# Antibody Fv variants against a DUF3501 family protein

Target, a DUF3501 family protein from Pseudomonadota (residues unprefixed): MNTTTNKLTPQSLWTLEHYAKVRNKFREEMIKHKKNRMVRLGENLTLHFEDVETIKYQVQEILRIEKTFEEEGILEELEAYNPLIPDGSNFKCTMMIEYPNE

Starting Fv (heavy chain H: and light chain L:, each numbered sequentially): VH: QVQLVQSGAEVKKPGASVKVSCKASGYSEAPHLNHWVRQAPGQGLEWMGYINSFSARTKYAQNFQDRVTMTRDTSISTAYMELSRLRSDDTAVYYCARIYFIDETDSMQYWGQGTTVTVSS VL: DIVMSQSPSSLSASVGDRVTITCKSSQSLEYKYNGDQLLAWYQQKPGKSPKLLIYWAPSLQSGVPDRFSGSGSGTDFTLTISSLQPEDFATYYCQQFFEGYTFGQGTKLEIK

Predicted complex (target, then binder):
């Protein structure tokens, strides 16, 4: 049986208080992690391949910025982000397109 | 570099509604908060609210809570702000501005060119 | 609601002068869990959109000249231009992002 559950839950996440304490270390580790998951295509296009750790980082950041601490709000963000986590049979990526400034 | 392009100027009568659009070129799929900020003639900047690009969660400034609706269409990288029951003191330039999480400034780094809305009888 | 008060409301200075603009908030902008100061500064030239200068109180945005600097904590914040240039003619706004995103009323800087 090849069933993989890579979904984040509220229990997978740090509280806002704890995240504030670990954020700098987590970001440093995430920068290193993302280096191996980035592909630059020409001058203006970058693909960022997602996994559970890159999605956790994005969720922790949005909850920090919005200051969302209640479970209902956390679940709303997780519902939006969990589909971006690969299920073991696919790849998920974020495409970033940058245009030159004149 | 992200460019935010807003819809054109509008002239409205009191009591009407206006819907302003803000389309991004670049960072089209990156998570962000799309803010709306207005500026009446000769006045300062007034924050109206934001919409989260992924979850569609919104936060509105108290002064606009009853009259503003913010929406987005991720397939075309466009956010919308609709202000209803317009009054003459809603005459202003309306800006969209974005906070991209990847930039890690928590601040409004990218701004649209502004949309002039004139409310007169 | 957090009220942001800037002073002065306008000032006039010569090229090369050191200029200081202050911003006061009605409550502390310090994030209690890590001490970050949730304040930004923007520049707006006539007919143009605002431009981010400073975030997290002292952090300089990429591409902004280093003659701009930010300082302060809690309720009291300062934007300093160390040697005023002709292109610095503008209105300057502080903004809190502790709760909502309210701006100060602005400081208009005129260059002689």
């Amino acid at each position: 049986m090849n069933t993989t559950t890579n979904k984040l839950t509220p229990q997978s996440l740090w509280t806002l208080e704890h995240y504030a304490k670990v954020r700098n270390k987590f970001r440093e580790e995430m920068i290193k992690h993302k280096k191996n998951r980035m592909v630059r295509l020409g001058e203006n296009l970058t693909l960022h391949f997602e996994d559970v750790e890159t999605i956790k980082y994005q969720v922790q950041e949005i909850l920090r910025i919005e200051k969302t601490f209640e479970e209902e709000g956390i679940l709303e963000e997780l519902e939006a982000y969990n589909p971006l986590i690969p299920d073991g049979s696919n790849f998920k990526c974020t495409m970033m397109i940058e245009y030159p400034n004149e | 570099q992200v460019q935010l392009v807003q819809s054109g100027a509008e002239v409205k009568k009191p009591g009407a509604s206006v819907k302003v659009s803000c389309k991004a070129s670049g960072y089209s799929e990156a998570p962000h908060l799309n803010h709306w900020v207005r500026q009446a003639p000769g006045q300062g900047l007034e924050w109206m609210g934001y919409i989260n690009s992924f979850s569609a969660r919104t936060k509105y400034a108290q002064n606009f809570q009853d009259r503003v609706t913010m929406t987005r269409d991720t397939s075309i990288s466009t956010a919308y702000m609709e202000l209803s029951r317009l009054r003459s003191d809603d005459t202003a330039v309306y800006y969209c501005a974005r906070i991209y999480f990847i930039d890690e400034t928590d601040s409004m780094q990218y701004w649209g060119q502004g949309t002039t809305v004139t409310v007169s009888s | 609601d957090i009220v942001m008060s800037q002073s002065p409301s306008s000032l006039s200075a010569s090229v090369g002068d050191r200029v200081t603009i202050t911003c006061k908030s009605s409550q502390s902008l310090e994030y209690k869990y890590n001490g970050d100061q949730l304040l930004a500064w923007y520049q707006q030239k006539p007919g143009k959109s605002p431009k981010l200068l400073i975030y997290w109180a002292p952090s300089l945005q990429s591409g902004v000249p280093d003659r701009f600097s930010g300082s302060g904590s809690g309720t009291d914040f300062t934007l300093t231009i160390s040697s005023l240039q002709p292109e610095d003619f503008a209105t300057y706004y502080c903004q809190q992002f502790f709760e909502g995103y309210t701006f100060g009323q602005g400081t208009k800087l005129e260059i002689k």

All structures and binding effects described here are computed, and none has been measured.

## 1. L:N34S

L:N34 in CDR-L1 rests against the helical target residue A20. Its replacement by serine is predicted to be neutral, and the starting design remains the current lead. Serine hardly reaches A20, suggesting that this contact contributes little.

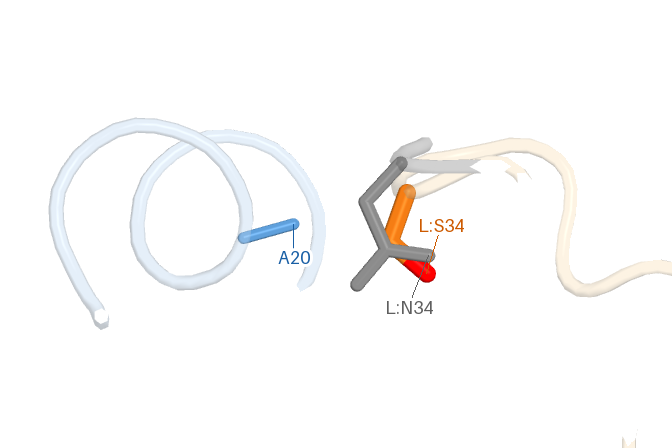
L:N34S beside A20, with the old side chain gray, the new one orange and target residues blue. Here and below, any dashes link polar atoms that lie close in one sampled model; the text counts only contacts that most of the models share.

## 2. H:F54K

H:F54 in CDR-H2 lies against Y81 and L84. Lysine is computed to be favorable here and is carried forward. It retains only the Y81 contact, while H:Y27 gains M95 and H:F101 gains Q58 and E61. Removing the bulky ring may let neighboring loops settle closer.

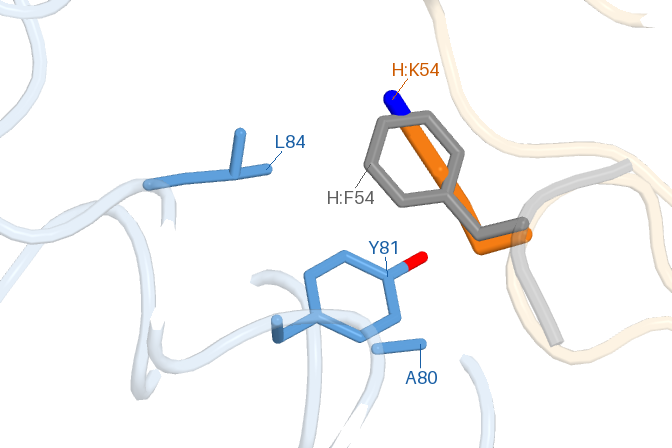
H:F54K with A80, Y81 and L84.

## 3. H:D106Y

This change puts tyrosine in place of a CDR-H3 aspartate that forms a salt bridge with R64. It is predicted to be strongly deleterious and is dropped. Tyrosine hydrogen-bonds to E61 and touches I65, but the salt bridge disappears and H:F101 loses Q58 and E61. The new contacts apparently cannot replace the charge pair.

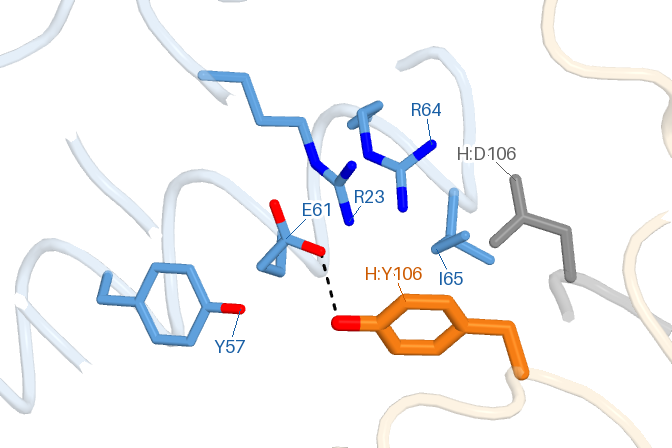
H:D106Y among R23, Y57, E61, R64 and I65.

## 4. L:F98L

L:F98 in CDR-L3 only grazes the target loop residue K67. Leucine is predicted to be beneficial and joins the current lead. Its contact with K67 is equally marginal. Elsewhere, H:E29 gains M95, while H:P31 loses Y81 and H:F101 loses Q58 and E61. These contacts do not explain the improvement.

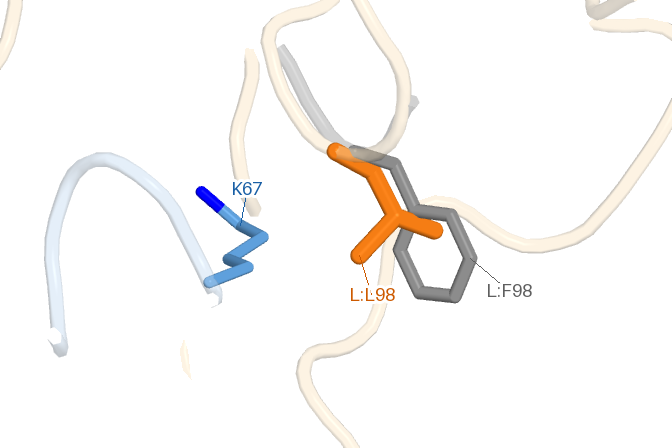
L:F98L near K67.

## 5. L:Y33K

Lysine replaces a CDR-L1 tyrosine that lies across L16 and E17. The change is computed to be highly unfavorable, so tyrosine stays. Lysine finds no stable partner, and although L:Y31 and H:P31 gain contacts, H:Y27 and H:E29 lose theirs with the strand residues I97 and M95. A flexible, charged chain probably cannot cover this helical surface as a ring does.

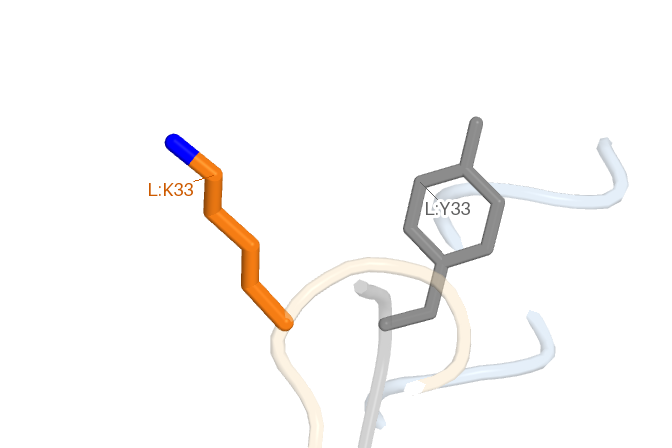
L:Y33K, with the previous binder superposed on the new pose and no target residue close enough to draw.

## 6. H:D103G

H:D103 in CDR-H3 has no persistent target contact. The predicted effect of glycine is neutral, and it is not adopted. It also lacks a partner, though H:P31 regains Y81, so the side chain appears dispensable.

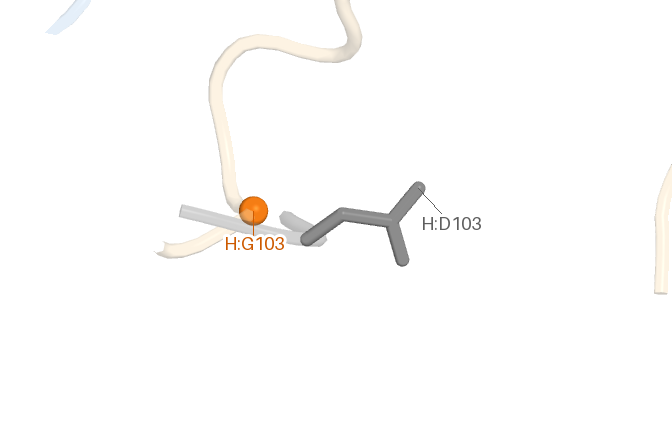
H:D103G, with no target residue in drawing range.

## 7. L:Y33F

This step removes the hydroxyl from the CDR-L1 ring covering L16 and E17. It is computed to make little difference, and the current lead stands. Phenylalanine keeps both contacts, while H:D106 loses I65. Together with step 5, this suggests that the ring matters more than its hydroxyl.

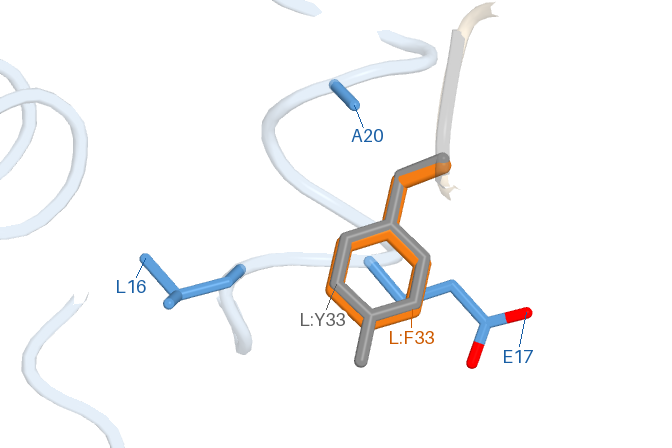
L:Y33F with L16, E17 and A20.

## 8. H:K54I

The lysine introduced in step 2 leans on Y81. Exchanging it for isoleucine is predicted to be neutral, so lysine is kept. Isoleucine touches A80 and Y81, H:F101 trades I65 for Y57, Q58 and E61, and H:E29 loses packing against M95. The earlier gain thus probably owes more to removing phenylalanine than to adding charge.

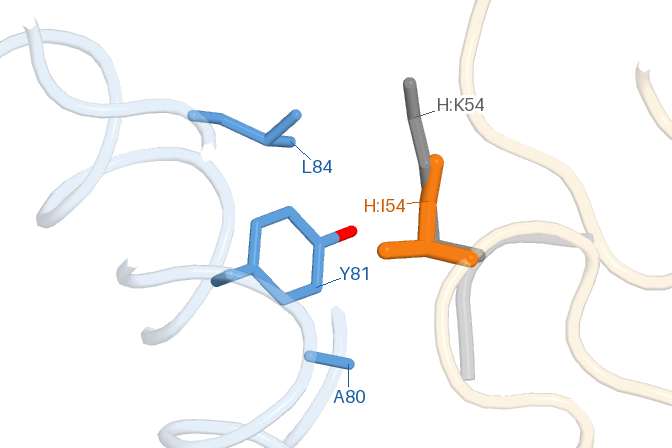
H:K54I with A80, Y81 and L84.

## 9. L:W56Y

L:W56 in CDR-L2 makes glancing contact with R64. Tyrosine is computed to be neutral and is not retained. It forms a hydrogen bond to R64, which may merely offset the cost of displacing water.

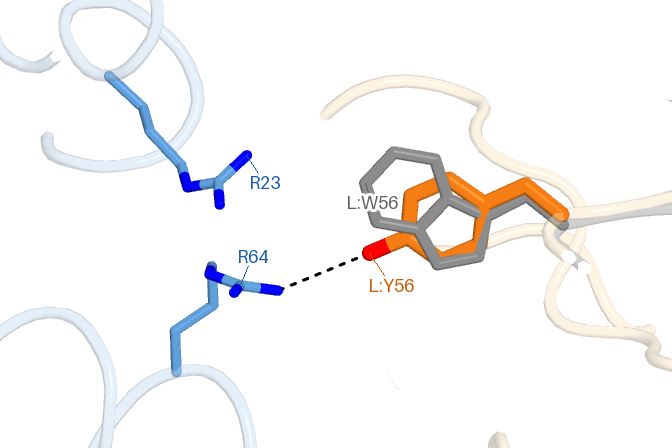
L:W56Y near R23 and R64.

## 10. H:F101V

H:F101 in CDR-H3 sits on the hydrophobic helix residues I62 and I65. The change to valine is computed to be favorable and enters the current lead. Valine contacts E61 and I62, H:L33 now reaches I62 and E66, and H:P31 regains Y81. H:R57 gives up its E66 salt bridge, T68 hydrogen bond and E77 packing. The smaller side chain plausibly lets CDR-H1 approach, outweighing those losses.

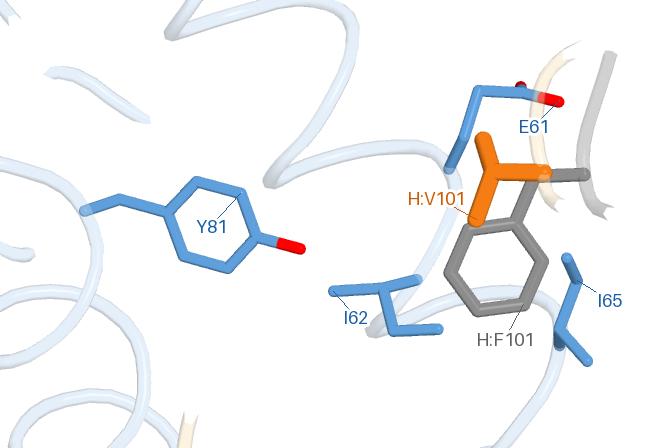
H:F101V among E61, I62, I65 and Y81.

## 11. H:E29S

In the current lead, H:E29 of CDR-H1 only brushes the strand residues T94 and M95. Serine is predicted to be neutral and is set aside. Both its backbone and its side chain hydrogen-bond to the M95 backbone, perhaps replacing comparable bonds to water.

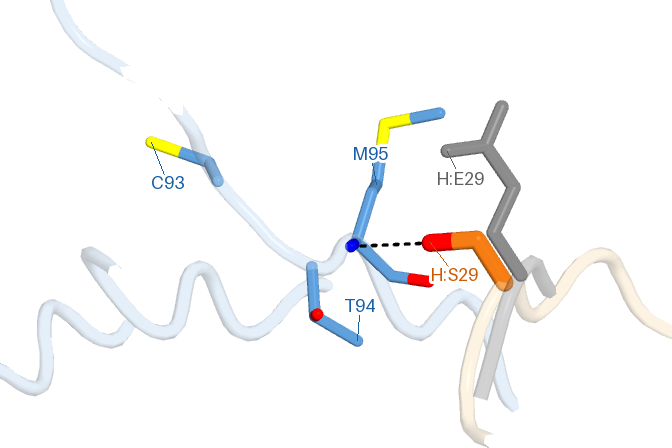
H:E29S beside C93, T94 and M95.

## 12. H:E104L

H:E104 in CDR-H3 forms a salt bridge with R27 and a hydrogen bond with Y57, but lies near the like-charged E61. With leucine, predicted binding is essentially unchanged, and glutamate stays. Leucine rests against R27, and H:R57 recovers its contacts with E66, T68 and E77. These gains and relief of repulsion may balance the lost polar bonds.

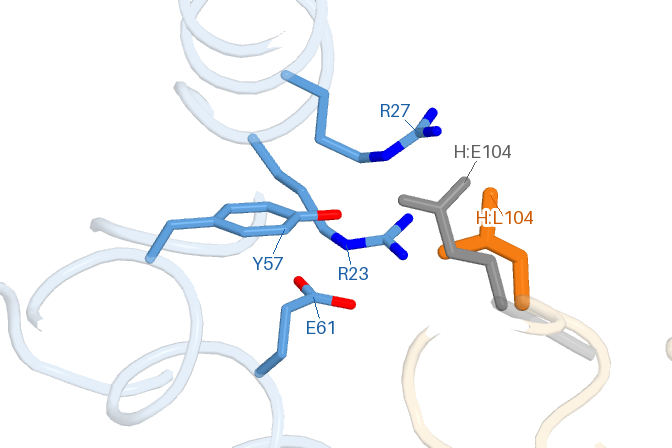
H:E104L with R23, R27, Y57 and E61.

## 13. L:Y31R

L:Y31 in CDR-L1 lightly touches L16, A20 and K67. Arginine is predicted to be deleterious and is rejected. Its charge lies close to R64 and K67, while L:Y33 loses L16 and L:N34 loses A20. Repulsion probably unsettles the loop.

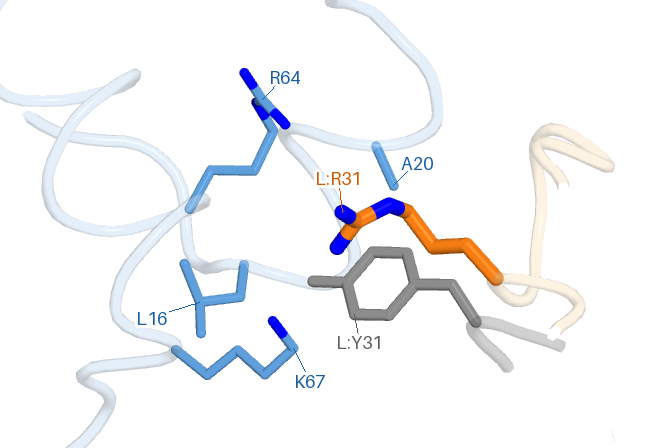
L:Y31R among L16, A20, R64 and K67.

## 14. L:P58S

Serine replaces a CDR-L2 proline that has no lasting target contact. The computed effect is neutral, leaving the current lead unchanged. Serine likewise finds no partner, consistent with a position outside the interface.

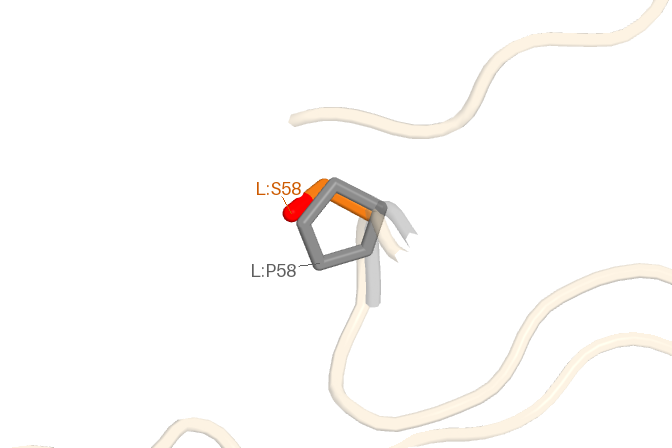
L:P58S, with no target residue near enough to show.

## 15. H:I102T

H:I102 in CDR-H3 skims the strand residues H48 and M96. Threonine is predicted to be neutral and is not carried forward. It holds no stable contact, while H:R57 regains packing against E77. The isoleucine contacts seem to add little.

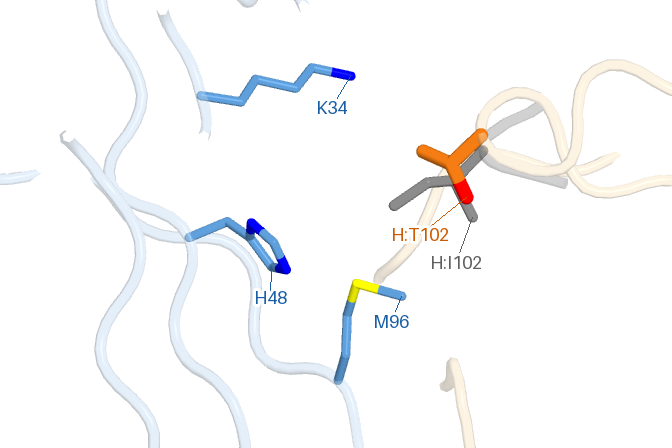
H:I102T near K34, H48 and M96.

## 16. L:L98Y

This change returns a ring to the CDR-L3 position where leucine just reaches K67. It is computed to be neutral, and leucine remains. Tyrosine's contact with K67 is similarly faint, and its tolerance argues against attributing the gain in step 4 simply to smaller size.

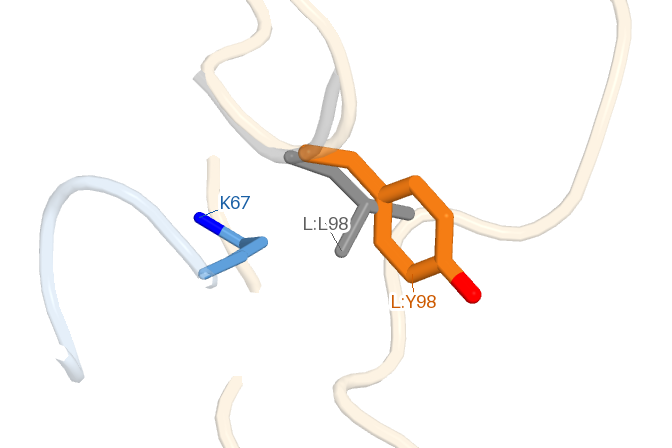
L:L98Y near K67.

## 17. L:Y101N

L:Y101 in CDR-L3 makes marginal contact with I65. The prediction for asparagine is neutral, so tyrosine is retained. Asparagine does not steadily engage the target, while H:R57 regains its bonds to E66 and T68. The position appears peripheral.

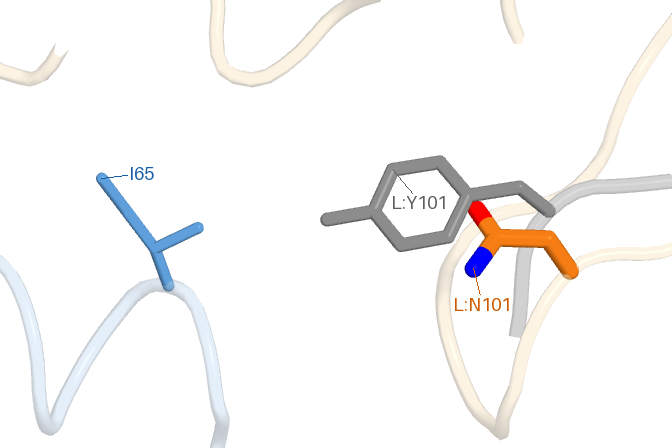
L:Y101N near I65.

## Final design and target preferences

The best design carries H:F54K/H:F101V/L:F98L and is computed to be far more favorable than the start.

Final sequence: VH: QVQLVQSGAEVKKPGASVKVSCKASGYSEAPHLNHWVRQAPGQGLEWMGYINSKSARTKYAQNFQDRVTMTRDTSISTAYMELSRLRSDDTAVYYCARIYVIDETDSMQYWGQGTTVTVSS VL: DIVMSQSPSSLSASVGDRVTITCKSSQSLEYKYNGDQLLAWYQQKPGKSPKLLIYWAPSLQSGVPDRFSGSGSGTDFTLTISSLQPEDFATYYCQQFLEGYTFGQGTKLEIK

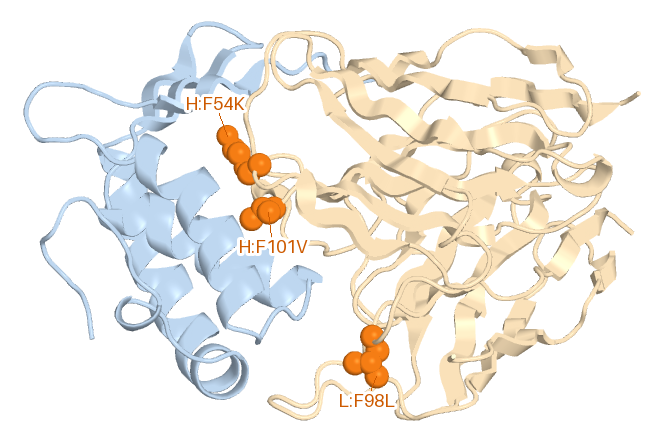
The final complex, with the target pale blue, the binder pale orange and side chains that differ from the start as orange spheres.

The predictions most clearly favor aspartate at H:106, paired with R64, and an aromatic ring at L:33, either tyrosine or phenylalanine, over L16 and E17. They prefer the compact valine to phenylalanine at H:101 against E61 and I62, and lysine or isoleucine to phenylalanine at H:54 against Y81. At L:98, leucine is favored over phenylalanine and tyrosine does about as well, for reasons the contacts leave open.

The modelled interface also includes hydrogen bonds from H:N52 to E66 and E77, from H:S55 to E77 and from the L:F97 backbone to K67, plus a salt bridge between H:R57 and E76. None of these binder positions is varied, so their individual importance is untested. H:104 accepts either glutamate or leucine beside R27.

The predictions argue against trading the R64 salt bridge for aromatic bulk, placing lysine at L:33, or putting positive charge at L:31 near R64 and K67. Extra hydrogen bonds from H:29 or L:56 bring no predicted gain.